The target was a bacterial type II toxin-antitoxin system HicB family antitoxin, possibly a single domain of it.

Target sequence: MSDYVVVFERAEDGGWGAYLPDLPGVVALGTSQDEVSDRIREAVDAYAKEMTEIGQPLPKPIATTGTIQAA

Starting nanobody (VHH) binder, numbered sequentially along the chain: QVQLVESGGGLVQAGGSLRLACIASGRTSSIKATAWFRQAPGKEREFVAAIVRLFGRTYYGESVKGRFTISRDNAKNTVYLQMNRLKPEDTAVYFCAALSTSSPNVTSRRSYDFWGQGTQVTVSS

Here is the predicted structure of the unmutated complex.
């Protein structure tokens, strides 16, 4: 069981995206954070299925999150 | 429908540089990401580089990191691949590809809906 960090981004035009530091290339795009949250789950599930089909292990999750207040 | 046309291929000596261009036409507003793949004789198409339209996030295959740069000119609907320090192993037909899905793996060729005809790059030793 692997937990991957997801980063959500909001564009100036109101669009949303998501990516995972530990799964390069797996992304989701949408019009709200909720929509993108669903889509990034779908993208990760599809990636995991593809990796199983080719006999490759999932990458080890090494990313974590933190926050820093800027002046 | 999206059409992709590659240009810029050719013959170059090892250590040299080439710049490929991928010009998109048709329903280009539907494109979410553009990528380059390459295929050497007898091999599967290999992921080279991708650029996601939103945020401009880029991805590279391990064998080309640090040598190749993908970029996009929005005004020209053109994506470029700058290839530096070329090696004989880089010899291949280079294909431009585009995708319009909203939850892709941009490094997987299965995610790409539209493909160009390819341009030959040959690197001599």

All structures and binding outcomes described here were predicted by computation, and none was measured in an assay.

The first variant made two changes in CDR2 of the binder, phenylalanine 55 to arginine and tyrosine 59 to glutamine, and was expected to be a weaker binder than the starting design. Phe55 had rested against the target's strand residues Glu9, Arg10 and Ala11, while Tyr59 had covered Pro24, Gly25 and Val27. The variant could not be placed reliably on the target, so its contacts were unknown. Exchanging both rings for flexible polar side chains may have cost nonpolar contact, although neither change was tested alone. The starting design remained the running best.

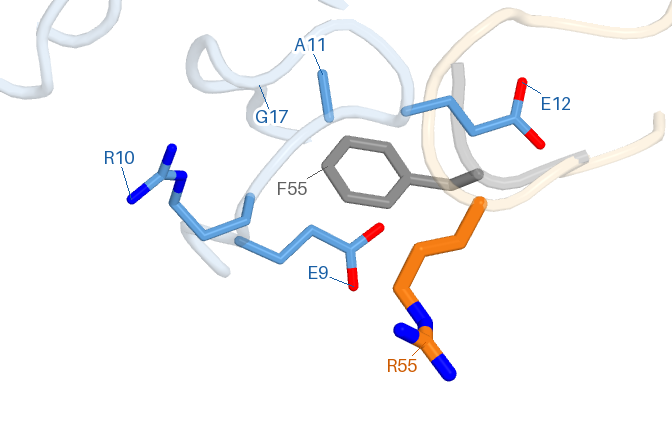
Phenylalanine 55 to arginine near target Glu9, Arg10, Ala11, Glu12 and Gly17, with the old side chain in gray, the new one in orange and target residues in blue. Dashes in these pictures mark polar contacts in a single prediction; the text counts only contacts that most of the models share.

Changing serine 102 to glutamate, in CDR3, was predicted to strengthen binding. Ser102 had formed a backbone-to-backbone hydrogen bond with the target's Leu29 and leaned against Arg39 on the target helix. Glu102 kept both interactions and added a salt bridge to Arg39. Bringing a negative charge to a positively charged neighbor, without disturbing the backbone pairing, was the likely source of the gain. This variant became the running best.

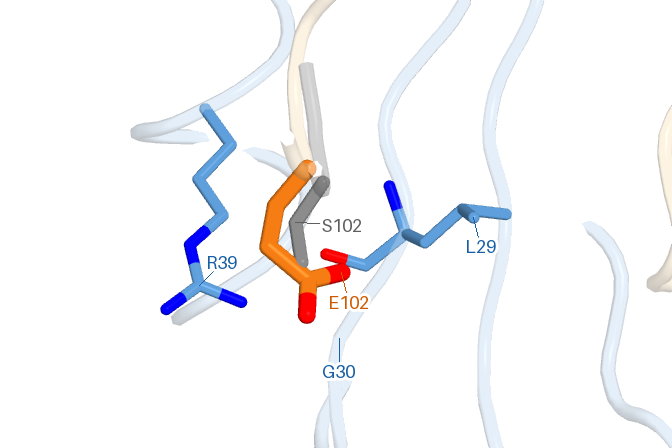
Serine 102 to glutamate, shown with target Leu29, Gly30 and Arg39.

When arginine 57 to valine in CDR2 was combined with serine 108 to glycine in CDR3, predicted affinity fell sharply. Arg57 had formed a salt bridge with the target's Glu9 and lain against Tyr19, and Ser108 had made a hydrogen bond to the target's Glu50. No dependable model of the complex emerged. Neither replacement had a side chain capable of these polar interactions, which could account for the loss, but the share of each was unresolved. Both changes were discarded.

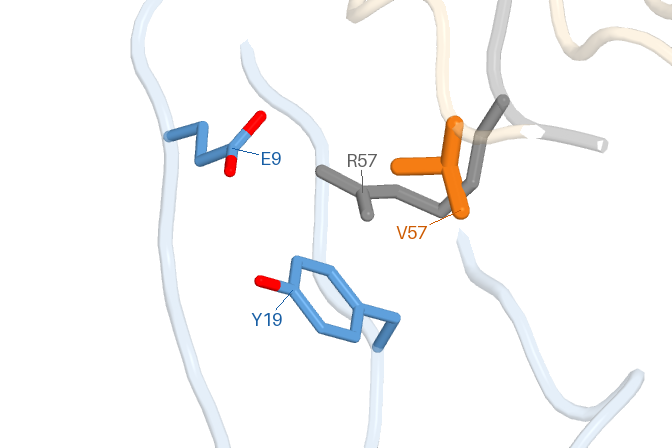
Arginine 57 to valine, shown with target Glu9 and Tyr19.

Valine 106 to serine, in CDR3, came out far behind the running best in the prediction. Val106 had sat against Gly25 in a target loop, and the two backbones had shared a hydrogen bond. The variant's position on the target was too uncertain to assign contacts. Serine can make the same backbone bond, so the result pointed to the side chain: the branched, nonpolar valine may have shielded that bond or helped hold the loop in an extended shape. Val106 was retained.

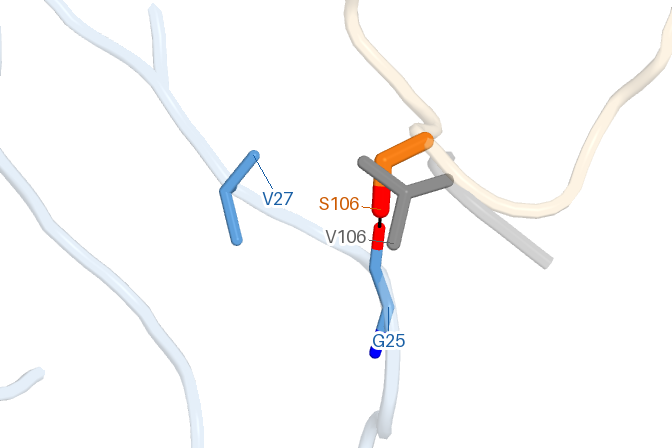
Valine 106 to serine, shown with target Gly25 and Val27.

A variant with two CDR3 changes, serine 103 to glycine and threonine 107 to tyrosine, was expected to be a much weaker binder. Ser103 had contacted Arg39 and Ala43 on the target helix, whereas Thr107 had only grazed the target's Pro24 and Gly25. The model gave no trustworthy binding arrangement. Glycine could have loosened the loop, or the bulky tyrosine could have crowded it, and the pair did not distinguish these possibilities. The running best was unchanged.

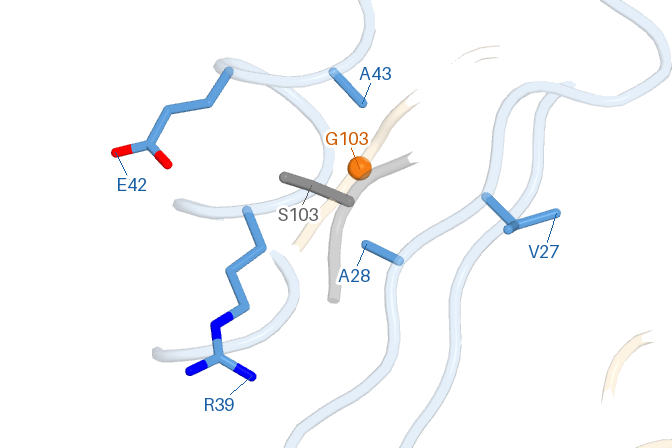
Serine 103 to glycine, shown with target Val27, Ala28, Arg39, Glu42 and Ala43.

Proline 104 to histidine, together with threonine 107 to tyrosine, was predicted to be strongly deleterious. Pro104 had nestled against the target's Val27 and formed a backbone hydrogen bond with it, and Thr107 had been marginal to the interface. Again the binder found no well-defined placement. Tyr107 was common to this variant and the previous one, which made it a suspect, but a histidine ring so close to the target strand might also have been too large. Neither change was kept.

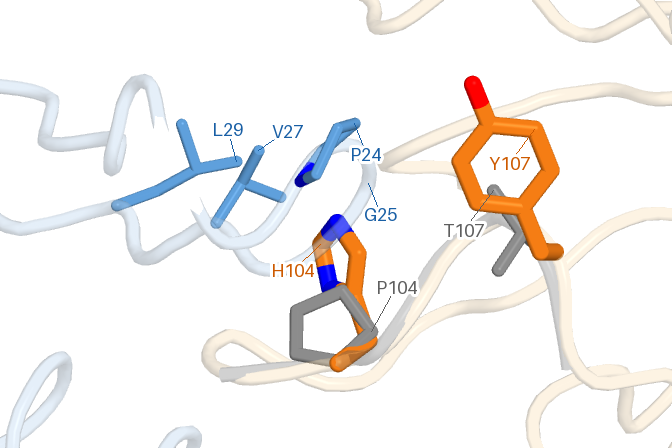
Proline 104 to histidine and threonine 107 to tyrosine, shown with target Pro24, Gly25, Val27 and Leu29.

Proline 104 to leucine was predicted to weaken binding. Leu104 preserved both the backbone hydrogen bond and the nonpolar contact with the target's Val27, but its surroundings shifted. The binder's Tyr59 lost contact with Val27, Glu102 settled against Leu29, and Ser103 traded its close fit against Ala43 for hydrogen bonds to the backbone of Arg39 and Ala43. The rearrangement suggested that the longer side chain displaced its neighbors, at a cost the new bonds did not repay. The change was dropped.

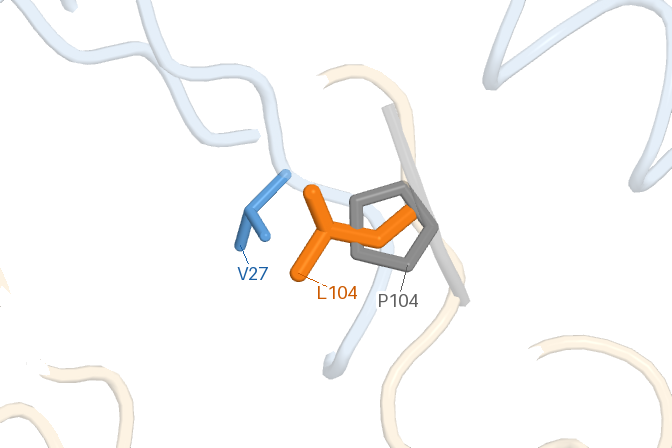
Proline 104 to leucine, shown with target Val27.

With proline 104 changed to alanine, predicted affinity rose. Ala104 kept the backbone hydrogen bond to the target's Val27 while giving up the proline's nonpolar contact with it. Nearby, the binder's Glu102 gained contact with Leu29, and Ser103 lost contact with Ala43. These shifts did not by themselves explain the gain, but the comparison with leucine suggested that a small side chain let CDR3 lie more comfortably along the target strand. The new running best carried Glu102 and Ala104.

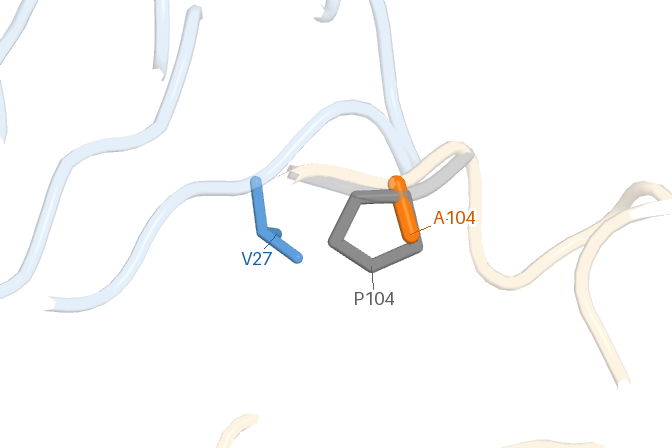
Proline 104 to alanine, shown with target Val27.

The CDR2 change of tyrosine 59 to tryptophan was predicted to be neutral. Trp59 covered the same target residues as the tyrosine: Pro24, Gly25 and Val27. Elsewhere, the binder's Val52 and Phe55 reached Leu29 and Phe55 also met Gly17, while Leu54 withdrew from Ala11 and Leu29 and Glu102 withdrew from Leu29. Either aromatic ring appeared to suit this nonpolar patch, with the surrounding gains and losses roughly canceling. Tyr59 stayed in the running best.

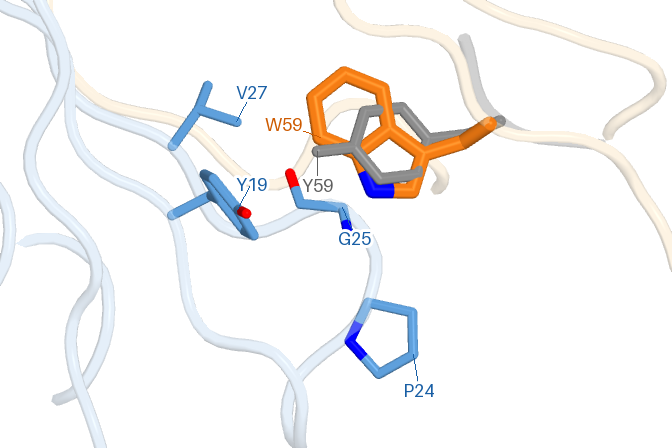
Tyrosine 59 to tryptophan, shown with target Tyr19, Pro24, Gly25 and Val27.

Tyrosine 59 to leucine came out behind in the prediction. Leu59 still touched the target's Pro24 but no longer reached Gly25 or Val27. The binder's Ser103 gained contact with Ala28, and Glu102 lost contact with Leu29. Read alongside the tryptophan variant, this indicated that nonpolar character alone was insufficient and that a broad ring was probably needed to span the patch. The change was not adopted.

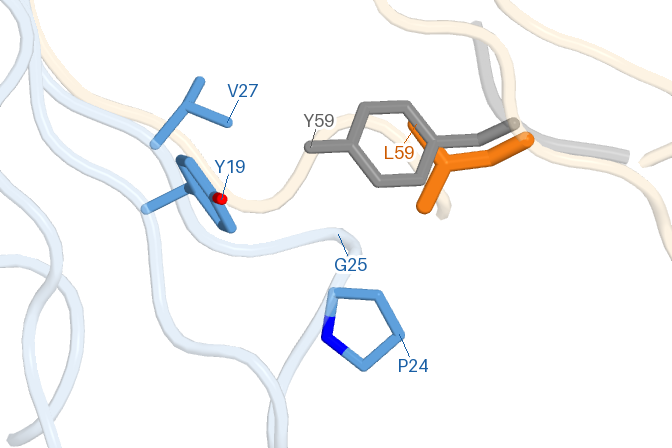
Tyrosine 59 to leucine, shown with target Tyr19, Pro24, Gly25 and Val27.

In CDR1, changing lysine 32 to tyrosine produced a large fall in predicted affinity. Both side chains lay against the target's Leu29, and the only other difference was a new contact between the binder's Ser103 and Ala28. The contacts therefore did not explain the result. The lysine's flexibility or its positive charge near an acidic target may have mattered, and Lys32 was kept.

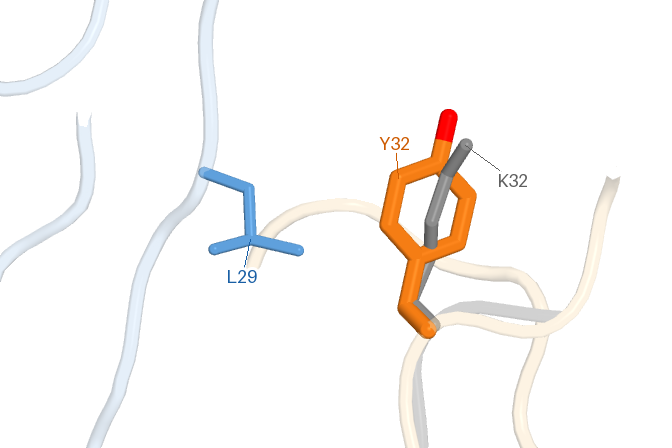
Lysine 32 to tyrosine, shown with target Leu29.

Two CDR2 changes, valine 52 to phenylalanine and arginine 57 to leucine, were together predicted to be deleterious. Phe52 extended the valine's contact with the target's Val27 to include Leu29, and the binder's Ser103 came to touch Ala28. Leu57 remained against Tyr19 but could not form the salt bridge to Glu9. Loss of that charge pair plausibly outweighed the added nonpolar contact, although crowding by Phe52 could not be excluded. The running best kept both original residues.

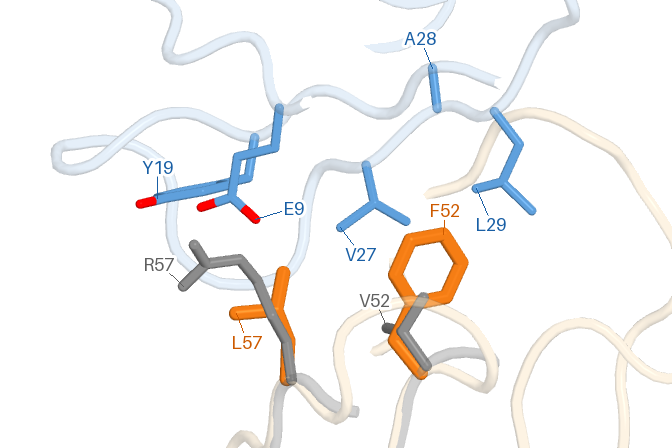
Valine 52 to phenylalanine and arginine 57 to leucine, shown with target Glu9, Tyr19, Val27, Ala28 and Leu29.

The variant changing serine 103 to phenylalanine was expected to be a weaker binder. In the running best, Ser103 touched only the target's Arg39, whereas the ring spread across Ala28, Arg39, Glu42 and Ala43. At the same time, the binder's Glu102 lost its close fit against Leu29. A bulky group wedged between the target's strand and helix may have pushed the neighboring part of CDR3 out of position, so wider contact brought no predicted benefit. The change was set aside.

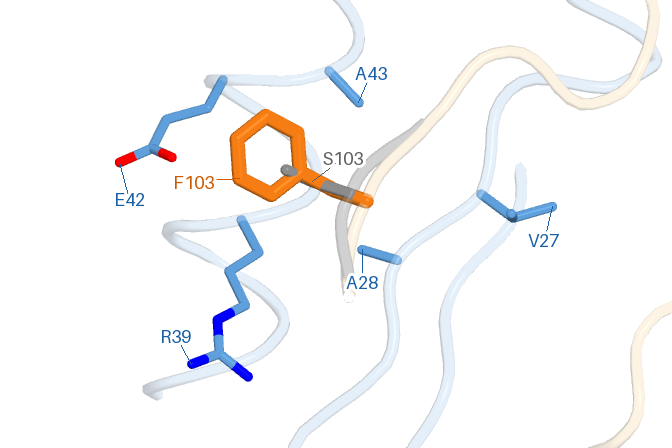
Serine 103 to phenylalanine, shown with target Val27, Ala28, Arg39, Glu42 and Ala43.

Combining phenylalanine 55 to leucine in CDR2 with serine 103 to alanine in CDR3 was predicted to be beneficial. Leu55 kept the contacts with the target's Glu9 and Ala11, left Arg10, and reached Gly17 and Leu29. Its neighbor Leu54 moved off Ala11, gaining a backbone hydrogen bond to Glu12 and a contact with Asp13 in the target loop. Ala103 rested against Arg39 as the serine had. The visible differences centered on CDR2, suggesting that leucine seated better on the target's strands, but the gain could be credited only to the pair. Both changes joined Glu102 and Ala104 in the running best.

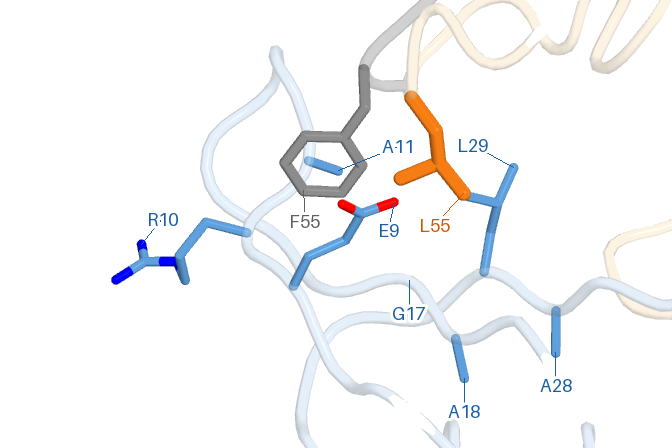
Phenylalanine 55 to leucine, shown with target Glu9, Arg10, Ala11, Gly17, Ala18, Ala28 and Leu29.

Predicted affinity fell when alanine 104 was changed to asparagine. The backbone hydrogen bond to the target's Val27 persisted and no contact changed, so the contacts offered no direct explanation. The result was nevertheless consistent with the earlier variants at this position, which suggested little room for anything larger than alanine. A polar amide beside Val27 may also have been costly to bury. Ala104 was retained.

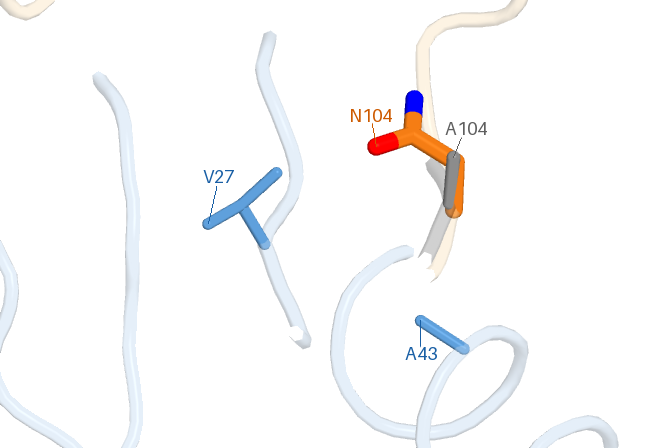
Alanine 104 to asparagine, shown with target Val27 and Ala43.

Leucine 54 to serine, in CDR2, left predicted affinity essentially unchanged. Ser54 maintained the backbone hydrogen bond to the target's Glu12 but lost the leucine's contacts with Asp13 and Leu29, while the binder's Val52 moved against Leu29. The side chain at this position thus appeared dispensable, perhaps because the hydrogen bond did not depend on it and a neighbor could cover Leu29. The running best kept Leu54.

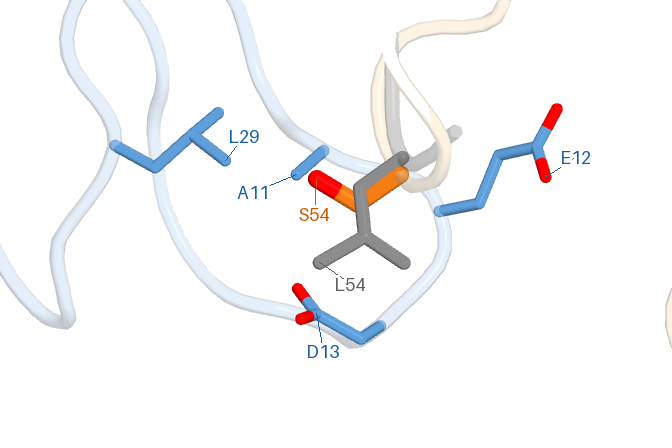
Leucine 54 to serine, shown with target Ala11, Glu12, Asp13 and Leu29.

The CDR3 change of asparagine 105 to valine came out level with the running best in the prediction. Asn105 had lain against Val26 on the target strand, whereas Val105 contacted Ala46 and Tyr47 on the helix. One set of contacts seemed to substitute for the other, and making the side chain nonpolar brought no clear advantage. Asn105 was left in place.

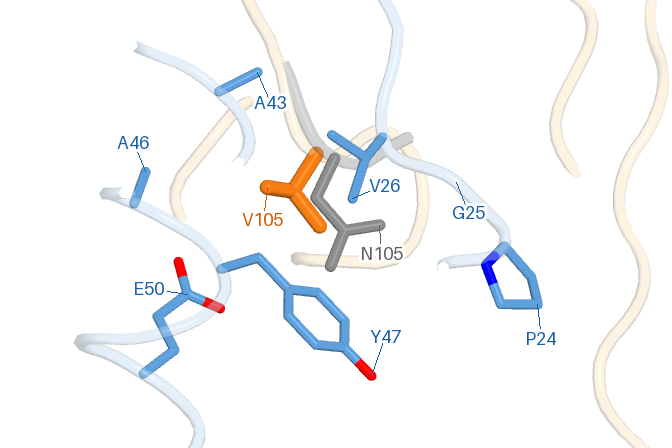
Asparagine 105 to valine, shown with target Pro24, Gly25, Val26, Ala43, Ala46, Tyr47 and Glu50.

Arginine 57 to tyrosine was predicted to weaken binding. In the running best, Arg57 formed a salt bridge with the target's Glu9 and both lay against and hydrogen-bonded to Tyr19. Tyr57 touched both residues and made a hydrogen bond to Glu9, but the charge pairing and the bond to Tyr19 were gone, as was the contact between the binder's Leu54 and Leu29. A neutral hydroxyl was apparently an inadequate substitute for the charged guanidinium group. The change was not carried forward.

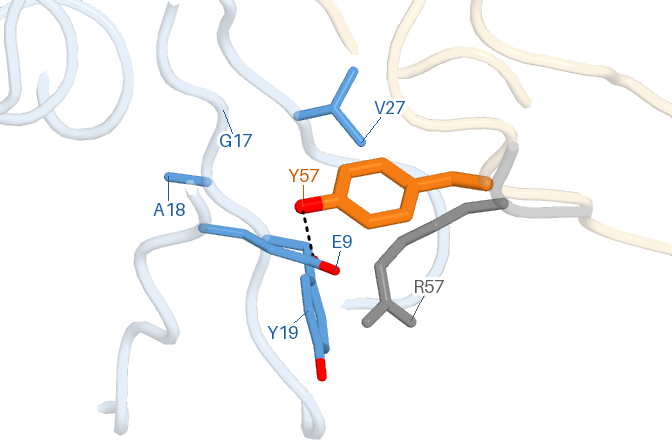
Arginine 57 to tyrosine, shown with target Glu9, Gly17, Ala18, Tyr19 and Val27.

Changing arginine 57 to proline also lowered predicted affinity. Pro57 still touched the target's Tyr19 but lost the hydrogen bond to it and the salt bridge to Glu9. CDR2 rearranged as well: the backbone of Gly56 bonded to Glu9, Leu55 shifted from Ala11 to Val27, and Leu54 returned to Ala11, giving up Leu29 and its backbone bond to Glu12. The rigid proline may have reshaped the loop, but the feature shared by all the replacements of Arg57 was loss of the positive charge opposite Glu9. The arginine was kept.

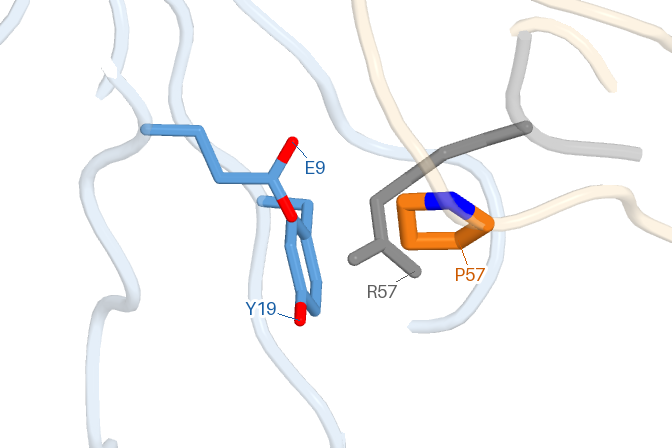
Arginine 57 to proline, shown with target Glu9 and Tyr19.

The best design overall carried four changes: phenylalanine 55 to leucine, serine 102 to glutamate, serine 103 to alanine and proline 104 to alanine. It was expected to be a much stronger binder than the starting design, and its interface was modeled with confidence.

Final sequence: QVQLVESGGGLVQAGGSLRLACIASGRTSSIKATAWFRQAPGKEREFVAAIVRLLGRTYYGESVKGRFTISRDNAKNTVYLQMNRLKPEDTAVYFCAALSTEAANVTSRRSYDFWGQGTQVTVSS

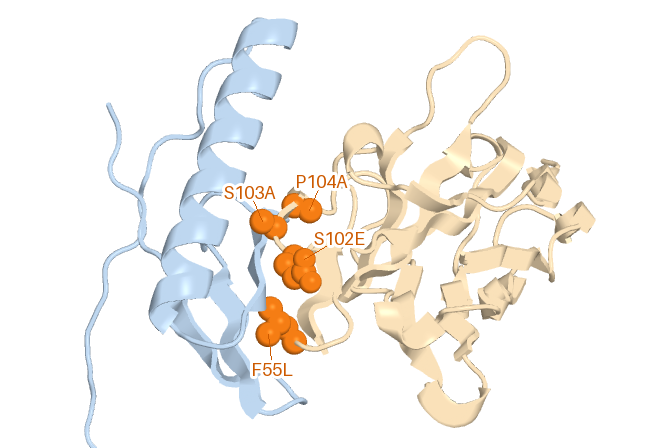
The whole final complex, with the target in pale blue, the binder in pale orange and the side chains that differ from the starting design as orange spheres.

Taken together, the predictions favored a binder whose CDR3 ran along the target's Gly25 to Leu29 segment, with backbone hydrogen bonds from Glu102 to Leu29, Ala104 to Val27 and Val106 to Gly25. They favored small side chains at binder positions 103 and 104 and valine over serine at 106. Glutamate was preferred to serine at 102, beside the target's Arg39, although the salt bridge seen at its introduction appeared only as a close contact in the final model. In CDR2, the predictions favored Arg57 opposite the target's Glu9 and Tyr19, and an aromatic ring at 59 over Pro24, Gly25 and Val27. Leucine at 55 was favored in combination with Ala103.

Acidic target residues provided further anchors in the final model, with Glu12 paired to the binder's framework Arg72, Glu53 to Arg110 and Glu50 to Ser108, though none of these interactions was tested in isolation. Binder positions 54 and 105 tolerated the substitutions tried. The predictions disfavored bulk at 103 or 104, an uncharged residue at 57, leucine at 59 and tyrosine in place of Lys32, and they gave reason for caution with tyrosine at 107. Preserving the backbone pairing and complementary charges appeared to matter more for predicted affinity than enlarging the contact surface.